Interviewer: The target is a UPF0302 domain-containing protein from Staphylococcus, and the sequence here may be one domain of it.
Target sequence: MFEETLDYAKKSFIEYLLFRYPFKSRISVWILNYLKSDRDFLNHIHFVDQIVPGHPTLEMSISHSSQHAIRYTDNNVTLIDSNAIFNTILQNDCHVDIKIHFPNSKYRDQRLDHLLLYQLLNAHHDKGYLHDVYDIEISQSVKRYLIHYLKSQIDLTLMMNEKQQFQYFSKLLNTIQFKEYE
The starting binder is a minibinder of 73 residues.
Starting binder sequence: NRRRRRIKREVLRRAYNVFEEFLASDSNIDENSFPEWFLDLIDDNIDEFLEIEDDDDELDEFILDLIRAALEQ

Here is the predicted structure of the unmutated complex.
């Protein structure tokens, strides 16, 4: 099911974004092209549906969104100037979350939802990202697969005595099972 | 190579500022596709950029020359 690496999946998604959507600010197009150009950059970015407080976050808006065209936040520092943001991204190889603001807040992009799920399973097992599960659209067949997969991963973390990963996968499984009837 | 990555980042930073000035004077450029092919152009000319990496004026001039040459095609 996941034959591609996560960094290739992120590259492919960025290519899709640039083709599919017009951005409010030109700098977003430059940053996305920069980020997709190197595996090291791709490994340090994480797309989110929900902004995680305390994470360095780059927000990018699609045309006609009511949000700022671009915004970078790291702890108590907020940047809205295109040159300052670009310089910050170019100078840092540090982790950054990326939030895309679509014009309609209820709109779900299926390619994004798939990437969000892939990241939840295979990247940074950070509990802060688990809120993304609530709104991701998952088909019934994918949901059954995920439940089986997660139960196997939980058993493995128990055998390996990996307490943090056990807690992460257990919370992910519970969240997936809970969202079924909203 | 770390040095090649550094000069590529510096050139891209400079190109963004140069490109904005050029865009203001010429509306024929496809602003959505320019960064992608310019990244390729940097890779194709990386050795030349490395030779002049310490001279800001030469960097800016070479970036402009590359953009102009590419747009004439």
């Amino acid at each position: 099911m996941f034959e591609e690496t996560l960094d290739y999946a992120k590259k492919s998604f960025i290519e899709y974004l640039l083709f599919r959507y017009p951005f409010k600010s030109r700098i977003s197009v430059w940053i996305l092209n920069y980020l997709k150009s190197d595996r090291d950059f791709l490994n340090h970015i994480h797309f989110v549906d929900q902004i995680v407080p305390g994470h360095p976050t780059l927000e990018m808006s699609i045309s006609h969104s009511s949000q700022h065209a671009i915004r970078y936040t790291d702890n108590n520092v907020t940047l809205i100037d295109s040159n300052a943001i670009f310089n910050t991204i170019l100078q840092n190889d540090c982790h950054v979350d990326i939030k895309i603001h679509f014009p309609n807040s209820k709109y779900r992009d299926q390619r994004l939802d798939h990437l969000l799920l892939y990241q939840l399973l295979n990247a940074h097992h950070d509990k802060g990202y688990l809120h993304d599960v609530y709104d991701i659209e998952i088909s019934q067949s994918v949901k059954r697969y995920l439940i089986h997969y997660l139960k196997s991963q939980i058993d493995l973390t128990l055998m390996m005595n990996e307490k943090q990963q056990f807690q992460y996968f257990s919370k992910l499984l519970n969240t997936i099972q809970f969202k079924e009837y909203e | 190579n770390r040095r090649r990555r550094r000069i590529k980042r510096e050139v891209l930073r400079r190109a963004y500022n140069v490109f904005e000035e050029f865009l203001a004077s010429d509306s024929n450029i496809d602003e959505n596709s320019f960064p992608e092919w310019f990244l390729d152009l940097i890779d194709d000319n990386i050795d030349e950029f490395l030779e002049i990496e310490d001279d800001d004026d030469e960097l800016d001039e070479f970036i402009l020359d590359l953009i102009r040459a590419a747009l004439e095609q």
Structures and outcomes alike are computed here: each verdict on binding is a prediction resting on a modeled interface, not a measurement. The first variant is E36Q. Binder residue E36, on helix 2, forms a salt bridge with the target's K36. Does the E36Q variant enhance binding of the binder to the target?

Designer: No, it is predicted to reduce binding, and by a large margin, so the starting design remains the baseline. The model gives no reliable placement for Q36, so its new contacts can't be read. The likely reason is charge: glutamine is close to glutamate in size but neutral, so it can't form a salt bridge with a lysine.

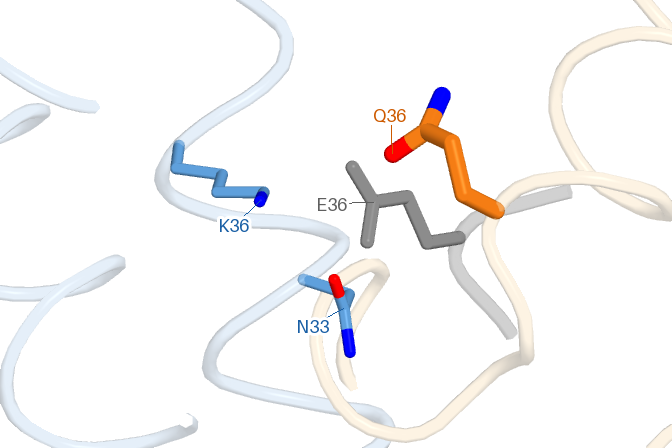
Close-up of E36Q laid onto the earlier design's pose, with the old side chain in gray, the new one in orange and the target's N33 and K36 in blue. Only one of the repeated predictions is pictured each time, with dashes for its possible hydrogen bonds; the discussion ignores those that don't recur across predictions.

Interviewer: Next come two substitutions together, Y16R and N17R, both on binder helix 1. Y16 packs against the target's I27, W30 and F86, while N17 only grazes its N83. Does the pair do anything to binding at all?

Designer: Yes, the prediction is that it weakens it, and the baseline stays. Neither arginine is placed reliably. A plausible reason is that a charged side chain suits the greasy surroundings of I27, W30 and F86 less well than an aromatic one. Since both positions change at once, the loss can't be assigned to either.

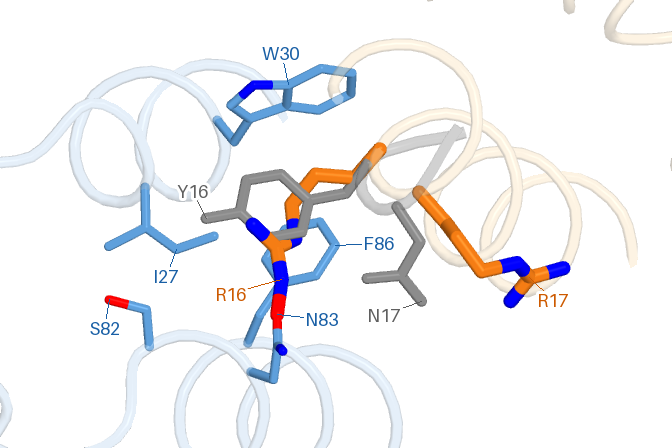
Close-up of Y16R and N17R with the target's I27, W30, S82, N83 and F86.

Interviewer: A15 is also on helix 1, and its small methyl group packs on the target's W30. Tell me whether A15G leaves the binder binding the target better or worse than the baseline.

Designer: Better, according to the prediction, and the A15G variant becomes the new baseline. G15 itself now has only a marginal contact with W30, but the binder's F38, on helix 2, gains packing on that same tryptophan. Perhaps the smaller residue leaves room for a closer fit around W30.

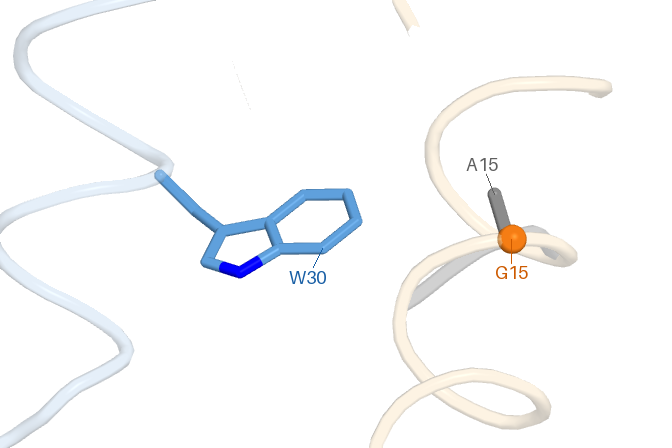
Close-up of A15G with the target's W30.

Interviewer: Now R9M. In the baseline, binder residue R9 hydrogen-bonds to the target's Y34, packs on it, and forms a salt bridge with D93. Does the R9M variant enhance binding?

Designer: No, it is expected to reduce binding, and the baseline is unchanged. M9 still packs on the target, against Y34, L90 and Q91, but the binder's R13 loses its packing on L90. Methionine has no charge to offer D93, which probably matters more than the extra greasy contact.

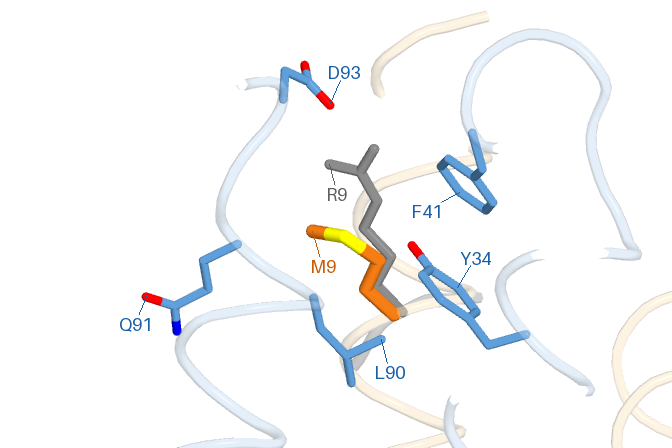
Close-up of R9M with the target's Y34, F41, L90, Q91 and D93.

Interviewer: F19 sits on helix 1 and packs on the target's W30. Does F19W, one aromatic for another, do anything to binding at all?

Designer: Yes, it weakens it severely in the prediction, and the baseline holds. W19 still packs on W30, so the local contact survives. The losses are elsewhere: the binder's R5 gives up its salt bridges with D38 and D40, and R9 no longer packs on Y34. The larger tryptophan may not fit without disturbing the rest of the helix, though that is only an inference.

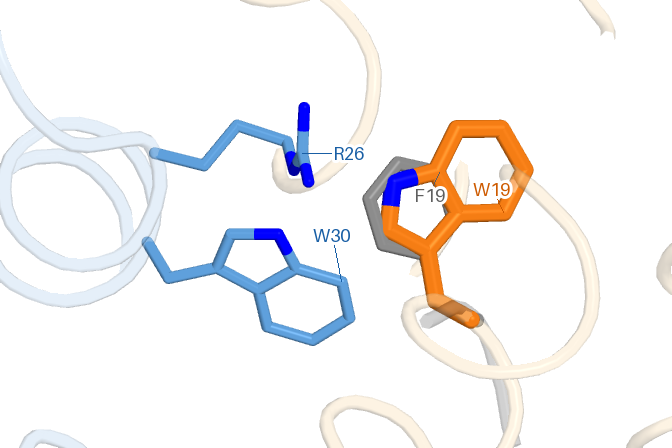
Close-up of F19W with the target's R26 and W30.

Interviewer: Further along helix 1, L23 packs on the target's R26. Tell me whether L23Y leaves the binder better or worse than the baseline.

Designer: Better, by the prediction, so L23Y is carried forward on top of A15G. The contacts don't explain it, however. In this model Y23 holds no lasting contact with the target, and no other contact is gained to account for the improvement.

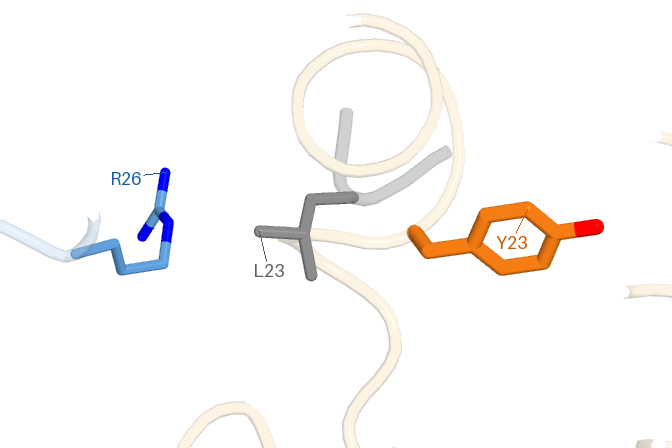
Close-up of L23Y with the target's R26.

Interviewer: Back to Y16, which still packs on I27, W30 and F86 of the target. This time the substitution is Y16Q, on its own. Does the variant enhance binding?

Designer: No, binding is predicted to drop by a large margin, and the baseline stays. Q16 has no dependable placement in the model. Glutamine is polar and lacks an aromatic ring, so it is probably a poor replacement among those three hydrophobic residues. Here the substitution stands alone, so the predicted loss belongs to position 16.

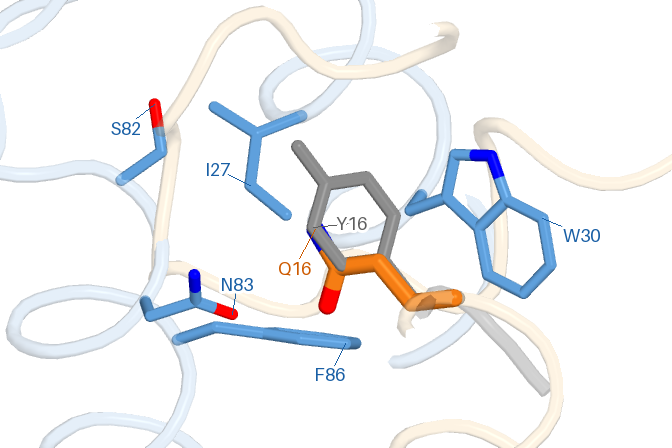
Close-up of Y16Q laid onto the earlier design's pose, with the target's I27, W30, S82, N83 and F86.

Interviewer: Three substitutions come together next: R5Y, E20R and L39F. In the baseline, R5 has a salt bridge with the target's D40, E20 has one with R26, and L39 packs on N33. Does this combination do anything to binding?

Designer: Yes, it is predicted to weaken it greatly, so the baseline is kept. None of the three new side chains is placed with any certainty. Charge is a reasonable suspect, since R5Y removes a positive partner for D40 and E20R sets arginine near arginine. How much each change contributes can't be told.

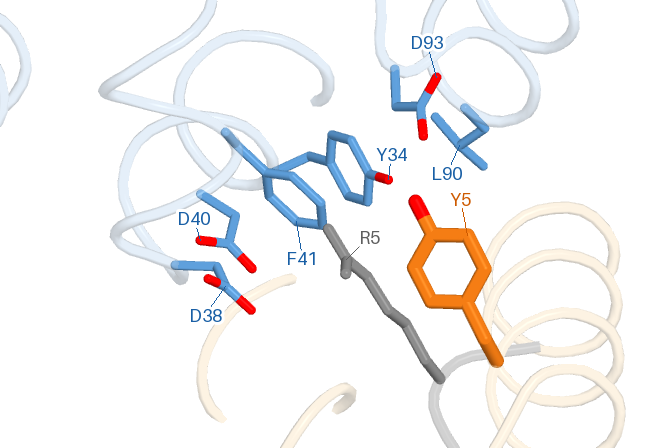
Close-up of R5Y with the target's Y34, D38, D40, F41, L90 and D93.

Interviewer: Another triple: R9P, G15L and E36L. R9 now hydrogen-bonds to the target's Y34 and to the backbone of L90, packs on L90, and keeps its salt bridge with D93. G15 lightly touches W30, and E36 pairs with K36. Is the binder better or worse than the baseline?

Designer: Worse, and by a wide margin in the prediction; the baseline stands. The model can't settle any of the three new residues. Two charged side chains with salt bridges are replaced by uncharged ones, which likely hurts, and proline tends to disrupt a helix. The share of each substitution remains unknown.

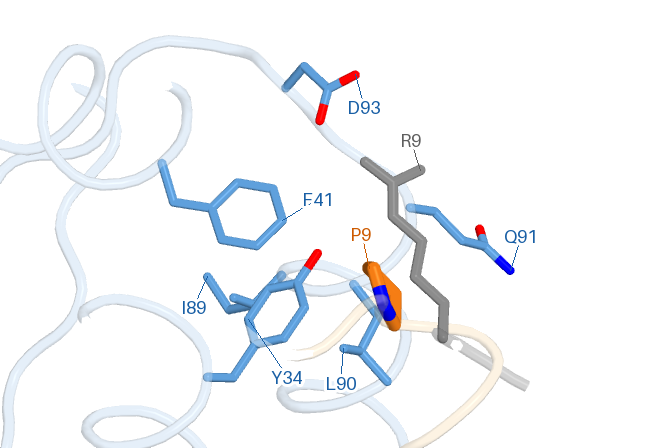
Close-up of R9P laid onto the earlier design's pose, with the target's Y34, F41, I89, L90, Q91 and D93.

Interviewer: E20 gets a substitution of its own, E20M. The glutamate forms a salt bridge with the target's R26. Does the E20M variant enhance binding?

Designer: No, the prediction is a large reduction, and the baseline doesn't move. M20 makes only a fleeting contact with R26. Methionine is uncharged, so the salt bridge is gone, and that is the likely cause.

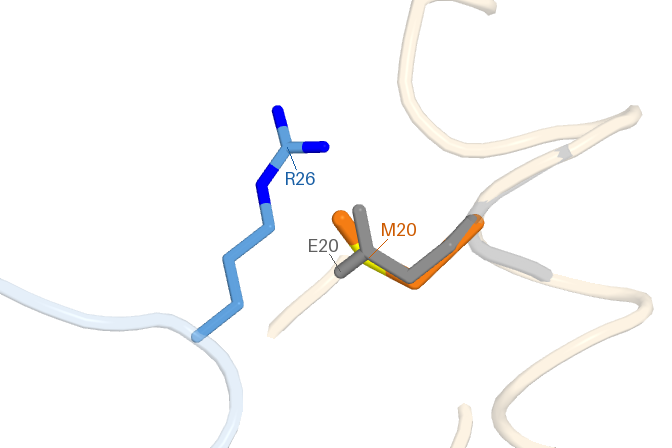
Close-up of E20M with the target's R26.

Interviewer: What about E20Y, at the same position and with the same salt bridge to R26 at stake? Does it do anything to binding at all?

Designer: Yes, it is predicted to weaken it, again by a lot, and the baseline remains. Yet Y20 looks busy: it packs on R26 and W30 and hydrogen-bonds to W30, while the binder's R5 gains packing on D40. It seems that these added contacts don't make up for the lost negative charge opposite R26.

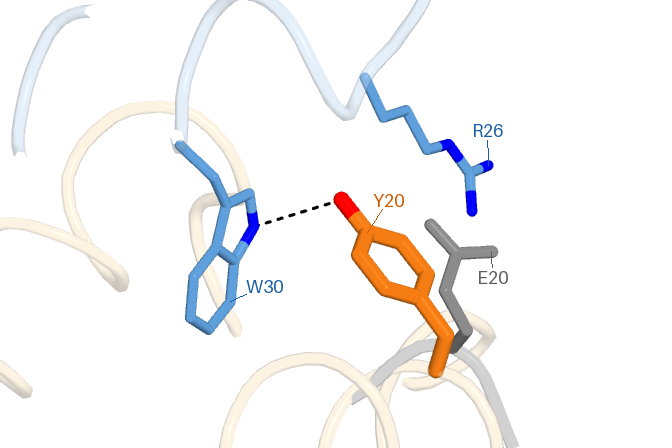
Close-up of E20Y with the target's R26 and W30.

Interviewer: Now R9E together with Y16T. R9 holds Y34, L90 and D93 of the target as before, and Y16 packs on I27, W30 and F86. Better or worse than the baseline?

Designer: Worse, with a large predicted loss, so the baseline is retained. Neither new residue has a trustworthy position. R9E places a negative charge near the target's D93, where repulsion is likely, and threonine is much smaller than tyrosine. The two effects can't be separated.

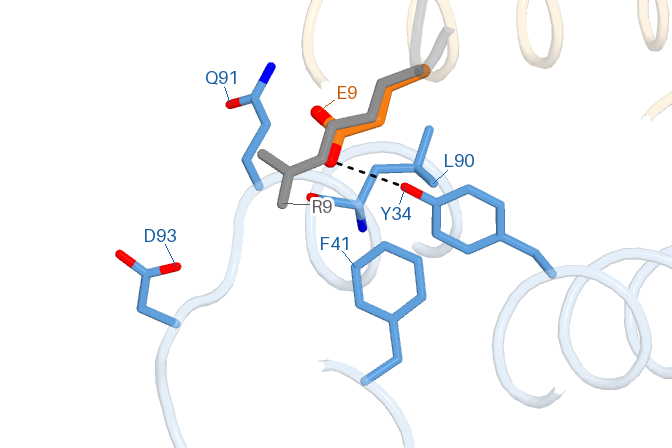
Close-up of R9E with the target's Y34, F41, L90, Q91 and D93.

Interviewer: On helix 2, P35 packs on the target's V29, W30 and N33. Does the P35G variant enhance binding?

Designer: No, it is predicted to reduce binding heavily, and the baseline stays. G35 just brushes N33. The binder's A24 gains packing on R26 and a backbone hydrogen bond to it, and E31 gains a hydrogen bond to W30, but R13 loses L90 and E20 loses its salt bridge with R26. Glycine has no side chain to fill the space proline filled, which probably starts the trouble.

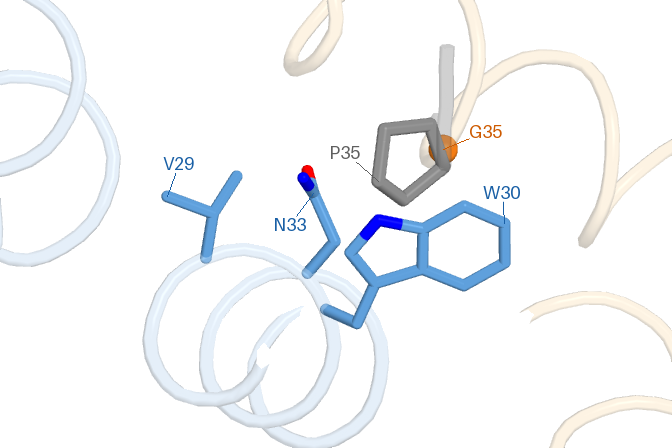
Close-up of P35G with the target's V29, W30 and N33.

Interviewer: Three at once again: R5E, G15M and E31D. R5 pairs with the target's D40, G15 skims W30, and E31, in a loop, packs on R26 and forms a salt bridge with it. Does this set do anything to binding?

Designer: Yes, the model expects it to weaken binding strongly, so the baseline is unchanged. The new side chains can't be placed with confidence. R5E puts a negative charge near a negative residue, a likely source of repulsion, but the contributions of G15M and E31D can't be ruled out.

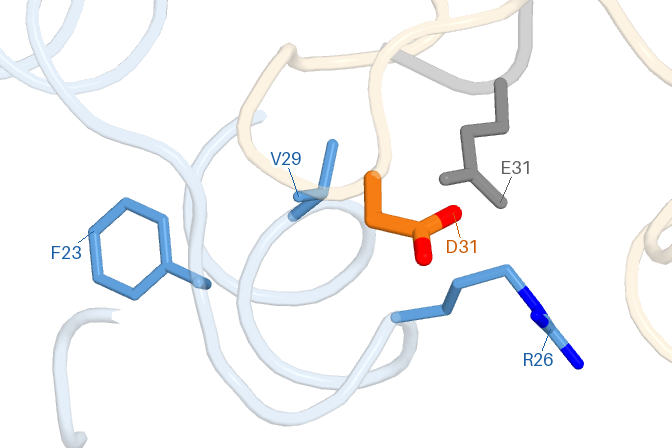
Close-up of E31D laid onto the earlier design's pose, with the target's F23, R26 and V29.

Interviewer: Next, R9K with E31A. R9 still reaches Y34, the backbone of L90, and D93, while E31 still has its salt bridge with the target's R26. Does the pair leave the binder better or worse than the baseline?

Designer: Better, by the prediction, and both substitutions join the baseline. K9 keeps the hydrogen bond to the L90 backbone and the salt bridge with D93, but not the one to Y34. A31 has only slight contact with R26 and V29, and the binder's N17 gains a hydrogen bond to N83. Lysine keeps the positive charge, which may be why position 9 tolerates it. Which substitution brings the gain is unknown.

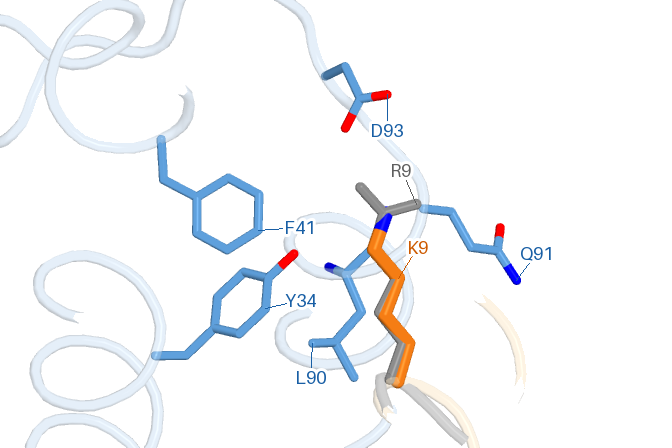
Close-up of R9K with the target's Y34, F41, L90, Q91 and D93.

Interviewer: And L12I, L39I and I67V together? L12 packs on the target's W30, Y34 and F86, L39 packs on N33, and I67, on helix 3, has no lasting contact with the target. Does the variant enhance binding?

Designer: Yes, it is predicted to enhance binding, and all three become part of the baseline. I12 keeps its contacts and adds L90; I39 keeps N33 and adds Y34. V67 still has no steady contact. The binder's R5 packs on D38 and D40, and K8 hydrogen-bonds to the backbone of S37, while R13 loses N87 and N17 loses N83. The isoleucines may simply fit these hydrophobic spots a little better, but the three aren't tested apart.

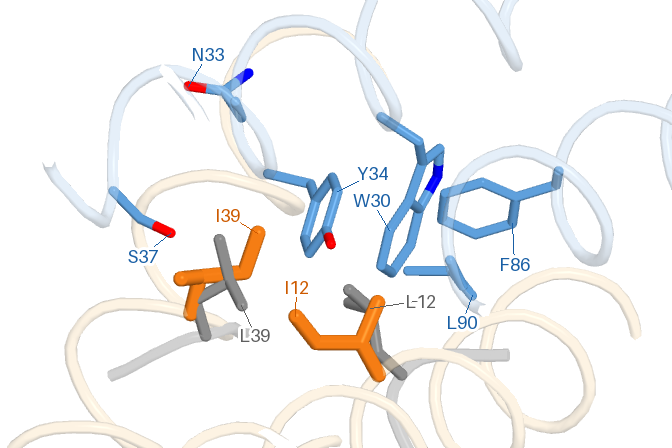
Close-up of L12I and L39I with the target's W30, N33, Y34, S37, F86 and L90.

Interviewer: So where does the design end up?

Designer: This last variant is the overall best, and it is predicted to be far better than the start. It carries K9, I12, G15, Y23, A31, I39 and V67.
Final binder sequence: NRRRRRIKKEVIRRGYNVFEEFYASDSNIDANSFPEWFIDLIDDNIDEFLEIEDDDDELDEFILDLVRAALEQ

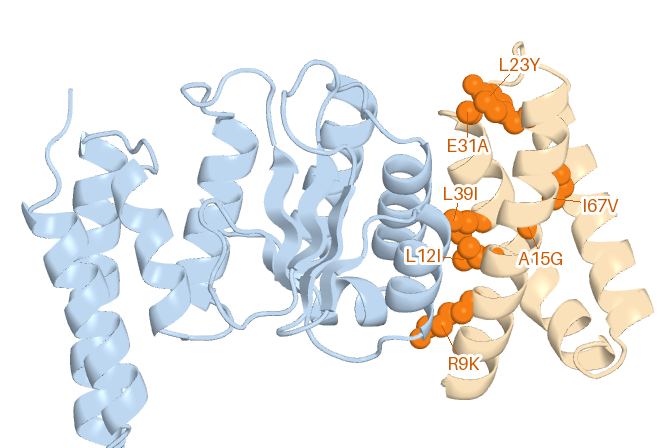
The whole final complex, with the target in pale blue, the binder in pale orange, and the side chains that differ from the start as orange spheres.

Interviewer: What does this target want from a binder?

Designer: The predictions favor a greasy center framed by matched charges. At the center is the target's W30, with I27, Y34, F86 and L90 around it. Binder positions 12, 16, 19, 34, 35 and 38 cover that area. Position 16 favors tyrosine: glutamine alone does badly, and arginine and threonine do badly in company. Position 19 favors phenylalanine over the larger tryptophan, and position 35 favors proline over glycine. Isoleucine looks good at 12 and 39, though only as part of a set.

Around the edge, charge decides more. Position 20 wants glutamate facing R26, since methionine and tyrosine each cost a lot alone. Position 36 wants glutamate facing K36, since even glutamine is costly. Position 9 wants a positive side chain near D93: lysine is accepted, while methionine alone is worse. Position 5 probably wants arginine near D38 and D40, though its replacements are only tried alongside others.

Not every charge is essential. E31A appears in an improved pair despite losing a salt bridge with R26. Glycine is favored over alanine at 15, and larger residues there appear only in losing combinations. Tyrosine is favored at 23, for reasons the contacts leave open.

What to avoid, then, is polar or charged replacements at position 16, neutral ones at 20 and 36, and counting contacts as if more were always better: E20Y adds several and is still predicted to bind far worse.